# A nanobody against phosphoglycolate phosphatase

The target was phosphoglycolate phosphatase from Planctomycetota, or possibly one domain of it. The binding site spanned helices, loops and a short stretch of strand, mixing charged side chains with nonpolar patches. All structures and binding effects described here were computed, and none was measured.

Target sequence: MLILFDIDLTLITTGGCGVRAMTDAGREVFGPAFSSEGVSYAGRLDPLIIGEMFALSNVADTPANRAALRDAYRRILERYLVESQVKRALPGVIELLARIRARRERDEHLVLGLLTGNFEETGSMKLRACGIEPEWFEVAAWGDHSDSNPPRREHLVPVAMNRYAGLRGRPVRASRVVVVGDTPHDVGCAKAHGCRSVAVATGRTPAAELSAAGADLVLADLSDAGGFERWLDNVVD

Starting nanobody sequence: QVQLVESGGGLVQPGRSLRLSCAASGYAFSTSRAAWYRQAPGKQRELVASIYWDGVIRYADSVKGRFTISRDNGKNTVYLQMNSLKPEDTAVYYCNVGTSGYWGQGTQVTVSS

Here is the predicted structure of the unmutated complex.
């Protein structure tokens, strides 16, 4: 079994540090007219968000400009995470991750992983700032790891499954992959590949909308770790 | 194209030392987690040590105090200094970046009298 978590508003909240830091990074590098107005963030890949910001701000979309923005974003995000008094792991997350890590000791085929729109360095920084060790996750599909052009969140599922196979020496069946997230994008990427979807109403998307998107389980949050584990016990081919 | 090339493996007697190197290309190494894993015959790969771009380090309990991981971001290279080697350290050692993202081909370490 492969269990894939999204980061923002699934495992943690930063109180908008990511959105604010990315916008301010663009203003530092490209000037005060750089704008994120009207750009949608929730459940989307950071490379897509950056491309839209560049288009909105009339910044040439080049590898050099992407690298400059990404580096400024990392520096500014680090500062904002240090200053934040509202950053935290969401209810039940620390206990659930501890139980899954303990369950992993009894099941060699169980892998804990990430499926996220974040870059590796900034996603890891957000986790650590909220008391979650990036090393707890054995597999990761980061936001810039989509092979498709344009990049798509649904492509990250095969990426994560391939990384499971590299780590374990055998493939994982799609029916044994569980994607945990707070947006219809998380639900949609799981269902596109025949994977299981656990949706949490910890973001902006109401539980009813997550259910309508086709989630196999909808939870208010991750505070009932025992209930989550009992649901995992009933995940069968 | 991402390539990871390990070197420094070999056959050594117990108590001796080896130093493994892994050169990375085609990947954003300076912003990535780098790690060493090992796989003994009939076993799954296990994490030996990891190092983040900012110098945060983790070790498996079985190697703590004997092995030292380090990195040189200027050379896109990660190292594993293995001291006081034991027969139980016999395995193929794999370099990894990006949290199981990309793997080297492996280098054999054999500790035998």
């Amino acid at each position: 079994m492969l269990i894939l978590f999204d980061i923002d508003l699934t495992l943690i909240t930063t109180g908008g540090c990511g959105v604010r830091a990315m916008t301010d990074a663009g203003r530092e590098v490209f000037g005060p007219a750089f704008s994120s107005e009207g750009v949608s963030y929730a459940g989307r890949l950071d490379p897509l968000i950056i491309g839209e910001m560049f288009a909105l701000s009339n910044v040439a979309d080049t590898p050099a400009n992407r690298a400059a923005l990404r580096d400024a974003y990392r520096r500014i995000l680090e500062r904002y995470l240090v200053e934040s008094q509202v950053k935290r792991a969401l209810p039940g997350v620390i206990e659930l991750l501890a139980r899954i890590r303990a369950r992993r000791e009894r099941d060699e085929h169980l892998v804990l992983g990430l499926l996220t729109g974040n870059f590796e360095e900034t996603g890891s920084m957000k986790l650590r700032a909220c008391g979650i060790e990036p090393e707890w996750f054995e597999v990761a599909a980061w936001g810039d790891h989509s092979d498709s052009n344009p990049p798509r969140r649904e492509h990250l599922v095969p990426v994560a499954m391939n990384r499971y196979a590299g780590l374990r020496g055998r493939p994982v069946r799609a029916s044994r992959v569980v994607v945990v997230g707070d947006t219809p994008h998380d639900v949609g990427c799981a269902k596109a590949h025949g994977c299981r979807s656990v949706a949490v109403a910890t973001g902006r998307t109401p539980a009813a909308e997550l259910s309508a998107a086709g989630a196999d389980l909808v939870l208010a949050d991750l505070s009932d770790a025992g209930g989550f584990e009992r649901w995992l016990d009933n995940v069968v081919d | 194209q991402v390539q990871l090339v390990e070197s420094g493996g070999g056959l050594v007697q117990p108590g001796r030392s080896l130093r493994l190197s892994c050169a990375a290309s085609g990947y954003a190494f300076s912003t990535s987690r780098a790690a060493w894993y090992r796989q003994a015959p009939g076993k799954q790969r296990e994490l030996v040590a990891s190092i983040y771009w900012d110098g945060v380090i983790r070790y498996a309990d079985s190697v703590k105090g004997r092995f030292t991981i380090s990195r040189d971001n200027g050379k896109n290279t990660v190292y594993l200094q293995m001291n006081s080697l034991k027969p139980e350290d016999t395995a193929v050692y794999y370099c990894n970046v990006g949290t199981s993202g990309y793997w080297g081909q492996g280098t054999q370490v054999t500790v035998s009298s």

Residues are numbered sequentially along each chain, not by an antibody scheme.

In the starting model, the binder's CDR1 loop hydrogen-bonded to target Glu120, and CDR2 lay across target Glu121, Ser124, Arg128 and Glu133 to Glu135. CDR3 ran along target Glu138 to Ala140, while framework residues met target Gly166 and Leu167. This design served as the initial running best.

## CDR1 and CDR2 at Glu120 and Glu135

In trial 1, Ser32→Pro with Tyr52→Arg in the binder was expected to lower affinity sharply. Ser32 in CDR1 had hydrogen-bonded to target Glu120, while Tyr52 in CDR2 had rested on target Pro134 and Glu135 and bonded to the latter's backbone. Proline lacks a hydroxyl and arginine an aromatic ring, so either change could have mattered. The variant could not be placed reliably.

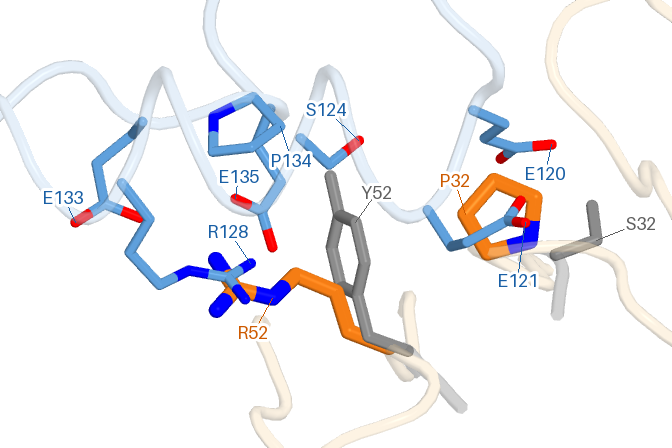
Ser32→Pro and Tyr52→Arg are laid onto the earlier pose near target Glu120, Pro134 and Glu135, with old side chains gray, new ones orange and target residues blue. Here and below, any dashes link polar atoms that lie close in one sampled model; the discussion ignores those that don't recur across predictions.

## CDR3 along the strand and CDR2 at Arg128

The modeling in trial 2 suggested that Gly101→Tyr greatly loosened binding relative to the running best. This CDR3 glycine had only grazed target Arg163, and the variant had no dependable binding position. The loop may have lacked room for a side chain or needed glycine's backbone freedom.

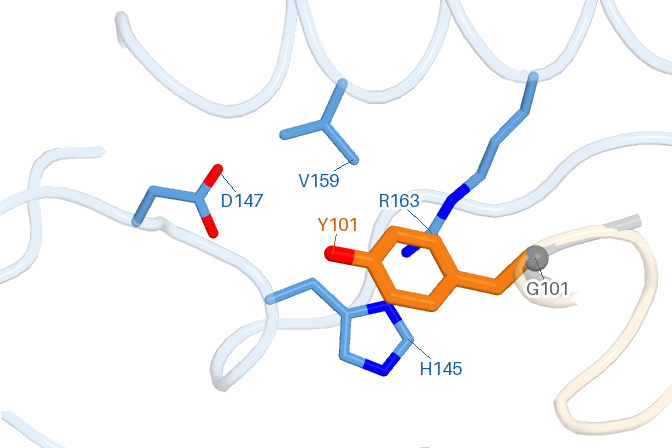
Gly101→Tyr is laid onto the earlier pose near target His145, Val159 and Arg163.

In trial 3, the Thr99→His variant was predicted to perform better than the running best. Thr99 in CDR3 had lain against target Glu138, Val139 and Ala140, with a backbone-to-backbone hydrogen bond to Ala140. Histidine kept that bond, reached target Pro134 and Trp142, and hydrogen-bonded to the backbone of Pro134 and Phe137. A flat ring with polar nitrogens probably suited this mix of nonpolar surface and exposed backbone.

Elsewhere, binder Tyr27 gained a hydrogen bond to target His145, and binder Tyr52 shifted its packing from Glu135 to Arg128. His99 was carried forward.

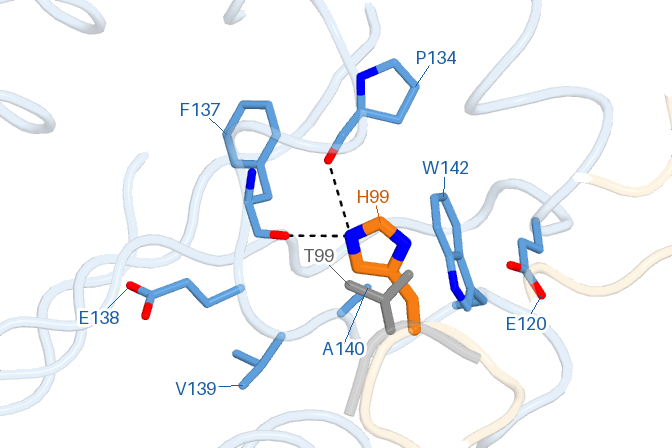
Thr99→His is shown with target Pro134, Phe137, Ala140 and Trp142.

Trial 4 modeled Val56→Ile with Ser100→Gly, and the pair appeared to enhance binding. Isoleucine in CDR2 leaned on target Arg128 as valine had, perhaps covering more of its hydrocarbon stem. Ser100 in CDR3 had bonded to the backbone of target Glu138 and touched Val139, whereas glycine only brushed Glu138 and Arg163. The contacts did not explain the gain or show which change supplied it. Both were kept in the new running best.

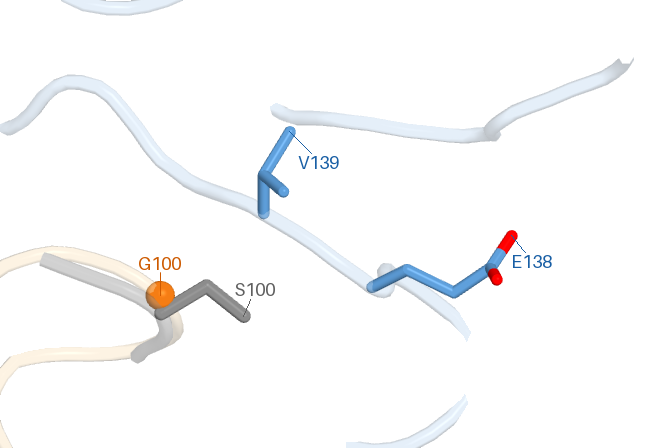
Ser100→Gly is shown beside target Glu138 and Val139.

## Polar contacts across the three loops

Trial 5 assessed Ser50→His with Gly101→Gln, and the binder was predicted to underperform the running best by a wide margin. Ser50 in CDR2 had by then been hydrogen-bonding to target Glu135, and Gly101 had sat at the edge of target Arg163. Both replacements added bulk, and either might explain why no convincing complex emerged.

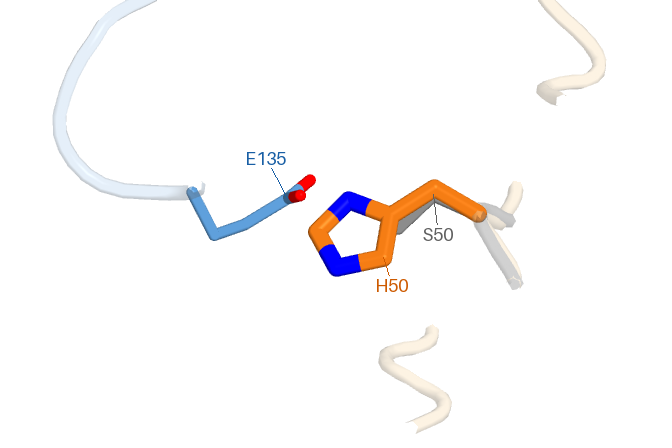
Ser50→His is laid onto the earlier pose beside target Glu135.

In trial 6, Tyr27→Phe was expected to lower affinity. Removing the hydroxyl from this CDR1 residue abolished its hydrogen bond to target His145, and the remaining ring made no lasting contact with the target. The tyrosine's value therefore seemed to lie in its polar tip.

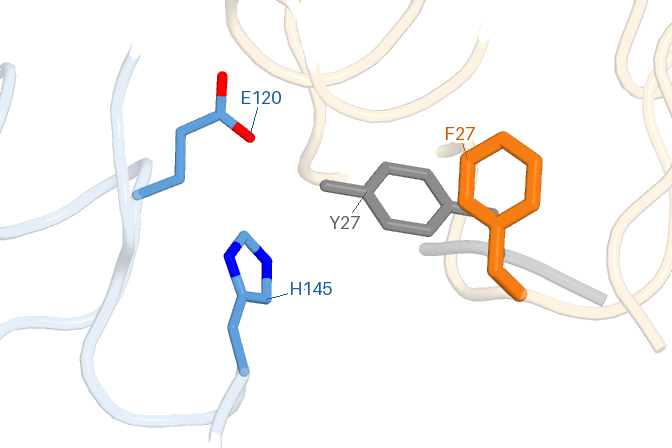
Tyr27→Phe is shown with target Glu120 and His145.

The modeling in trial 7 suggested that Ser32→Phe with Tyr52→Arg loosened binding severely. Phenylalanine could not reproduce serine's hydrogen bond to target Glu120. Tyr52 had bonded to target Glu135 and rested against Pro134 and Arg128, so arginine there risked meeting a like charge. The variant's placement was uncertain, and because Tyr52→Arg was again paired with a change at position 32, its own effect stayed unknown.

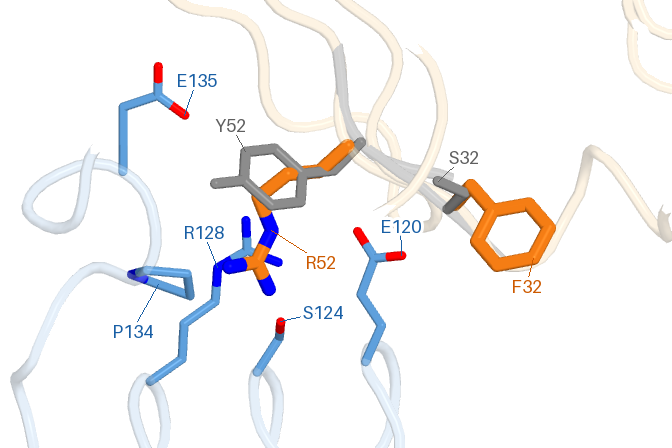
Ser32→Phe and Tyr52→Arg are laid onto the earlier pose near target Glu120, Arg128, Pro134 and Glu135.

## Positions 56, 99 and 100 at Arg128 and the strand

In trial 8, the variant carrying Ile56→Val and His99→Ser was predicted to perform far worse than the running best. No reliable arrangement was found. Valine had been compatible with target Arg128 in earlier designs, so suspicion fell on serine, which was probably too short to span target Pro134, Phe137 and Trp142 as histidine had. The change was not tested alone, however.

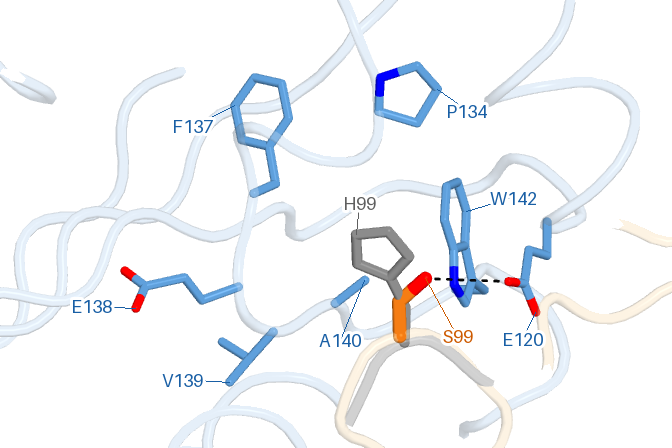
His99→Ser is shown with target Pro134, Phe137, Ala140 and Trp142.

Trial 9 modeled Gly100→Val with Gly101→Ser, which appeared to impair binding greatly. Where the glycines had made only glancing contact, valine pressed against target Glu138 and Val139, and serine hydrogen-bonded to target Arg163. However, binder His99 lost its backbone bond to Ala140, and framework Tyr37 left target Leu167. The new contacts seemed to come at the cost of seating the loop and framework properly.

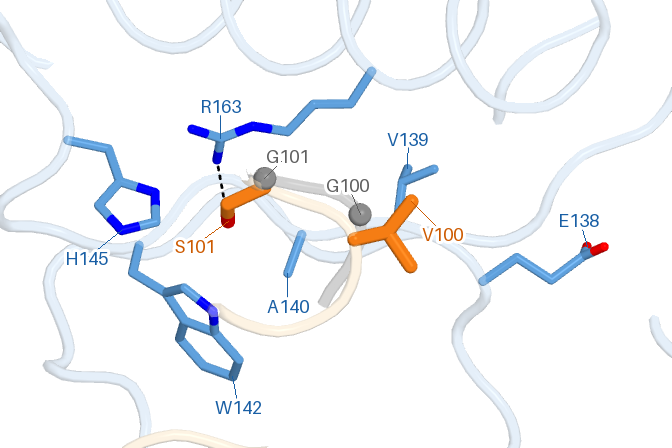
Gly100→Val and Gly101→Ser are shown with target Glu138, Val139 and Arg163.

Trial 10 assessed Gly100→Gln alone, and the binder was predicted to underperform the running best substantially. Glycine had lightly touched target Glu138 and Arg163, and with glutamine the binder could not be positioned with confidence. Since serine had been accommodated earlier, this position probably had room for only a small residue.

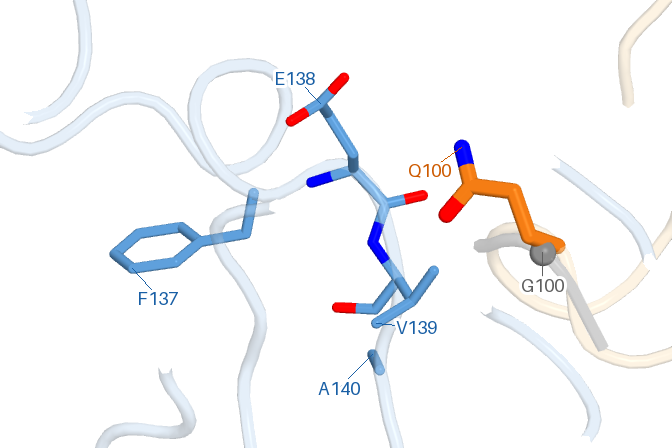
Gly100→Gln is shown beside target Glu138, Val139 and Ala140.

## The Glu120 to Glu135 face and the Arg163 edge

In trial 11, Ile56→Tyr was expected to lower affinity. Tyrosine kept the contact with target Arg128 and added a hydrogen bond to target Glu133, but binder Tyr27 lost its bond to His145. The larger ring may have shifted the binder enough to trade a useful bond for a less valuable one.

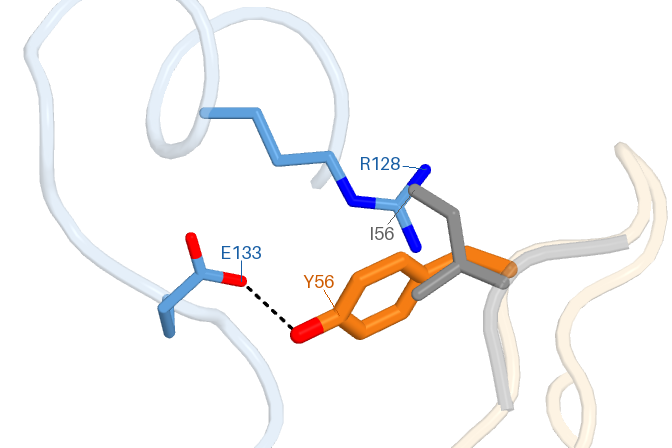
Ile56→Tyr is shown with target Arg128 and Glu133.

The modeled complex in trial 12 suggested that Arg33→His with Trp53→Asn loosened binding considerably. Histidine in CDR1 kept the backbone bond to target Glu120 but lost arginine's salt bridge to Glu135. Asparagine in CDR2 gave up tryptophan's broad contact with target Glu120, Glu121 and Ser124.

Binder Tyr27 and Ser50 also lost their hydrogen bonds, and binder Arg58 came close to the like-charged target Arg128. A new bond from framework Gln44 to target Arg168 evidently did not compensate, and the two changes' shares of the loss could not be separated.

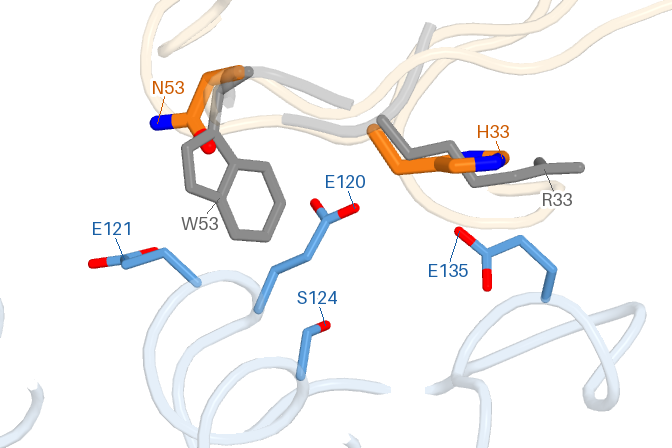
Arg33→His and Trp53→Asn are shown with target Glu120, Glu121, Ser124 and Glu135.

In trial 13, the Gly101→Asn variant was predicted to perform much worse than the running best. Asparagine made fuller contact with target Arg163, but binder His99 lost its bond to the Pro134 backbone and binder Tyr27 its bond to His145. Every replacement of Gly101 had now been part of a large predicted loss, suggesting that even a modest side chain disturbed the loop's fit.

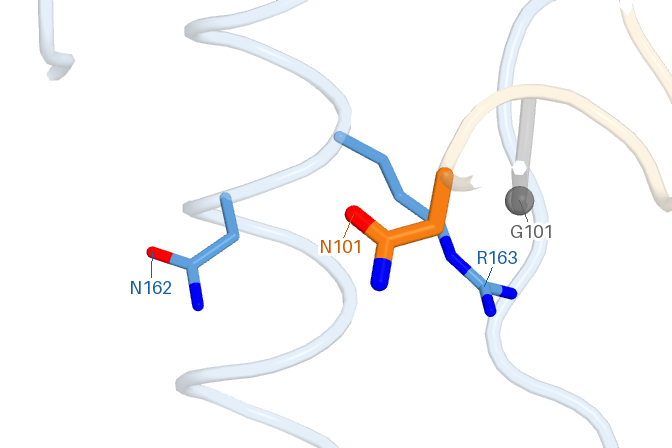
Gly101→Asn is shown with target Asn162 and Arg163.

Trial 14 modeled Arg33→Phe with Arg58→Lys, and the pair appeared to impair binding markedly. Lysine in CDR2 lay against target Glu135 as arginine had, while phenylalanine kept the backbone bond to Glu120 but could not form the salt bridge to Glu135. Binder Tyr27 and Ser50 again lost their bonds, although Gln44 and Trp53 found new partners. The parallel with trial 12 pointed to Arg33's charge without isolating it.

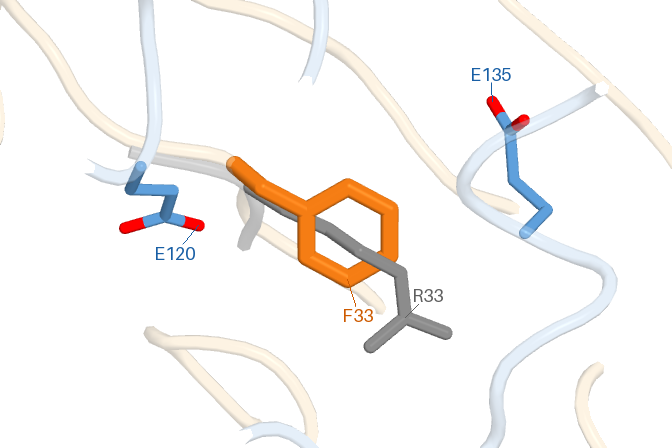
Arg33→Phe is shown with target Glu120 and Glu135.

Trial 15 assessed Ile56→Leu with Arg58→Tyr, and the binder was predicted to fall far short of the running best. Leucine altered the branching next to target Arg128, and tyrosine removed a positive charge beside target Glu135. With no trustworthy model of the complex, the cause remained unresolved.

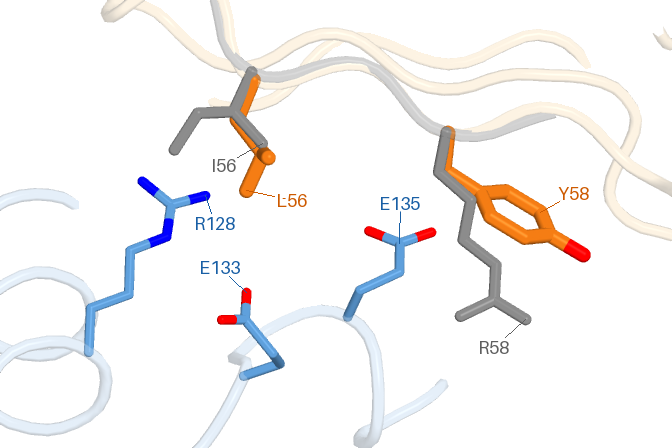
Ile56→Leu and Arg58→Tyr are laid onto the earlier pose near target Arg128, Glu133 and Glu135.

## The complex as a whole

The best design overall came from trial 4 and carried Val56→Ile, Thr99→His and Ser100→Gly. It was predicted to bind far better than the starting nanobody, although its interface was modeled with only moderate confidence.

Final nanobody sequence: QVQLVESGGGLVQPGRSLRLSCAASGYAFSTSRAAWYRQAPGKQRELVASIYWDGIIRYADSVKGRFTISRDNGKNTVYLQMNSLKPEDTAVYYCNVGHGGYWGQGTQVTVSS

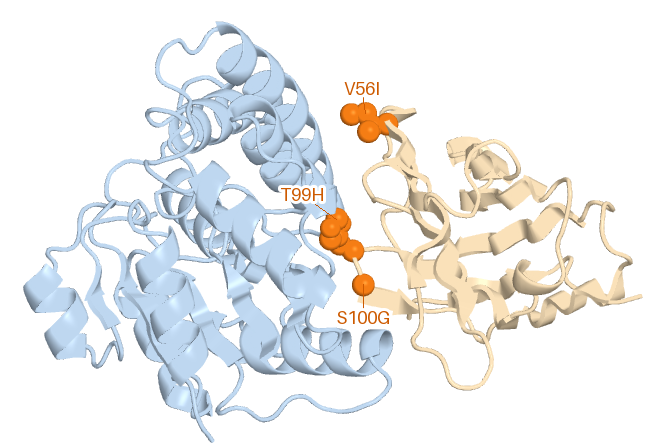
The final complex is shown with the target pale blue, the binder pale orange and side chains that differ from the start as orange spheres.

## What this target wants from a binder

The predictions favored histidine at binder position 99, bonding to the target's backbone while resting against Pro134, Ala140 and Trp142. They also favored a small residue at 100, glycine at 101, and tyrosine at 27 with its hydroxyl available to target His145. At position 56, a compact branched side chain suited target Arg128 better than tyrosine did.

Paired changes gave less direct support for keeping the binder's Ser32 at Glu120, the broad ring of Trp53 over the neighboring helix, and Arg33, Ser50, Tyr52 and Arg58 around Glu135. Binder Asp54 at Arg128 and the framework contacts of Tyr37, Arg45 and Trp103 at Gly166 and Leu167 also carried the modeled interface but were never varied.

The predictions disfavored adding bulk at binder positions 100 and 101, removing Tyr27's hydroxyl and, less certainly, removing positive charge near target Glu135. They also weighed against gaining a local contact at the expense of the bonds made by His99 or Tyr27.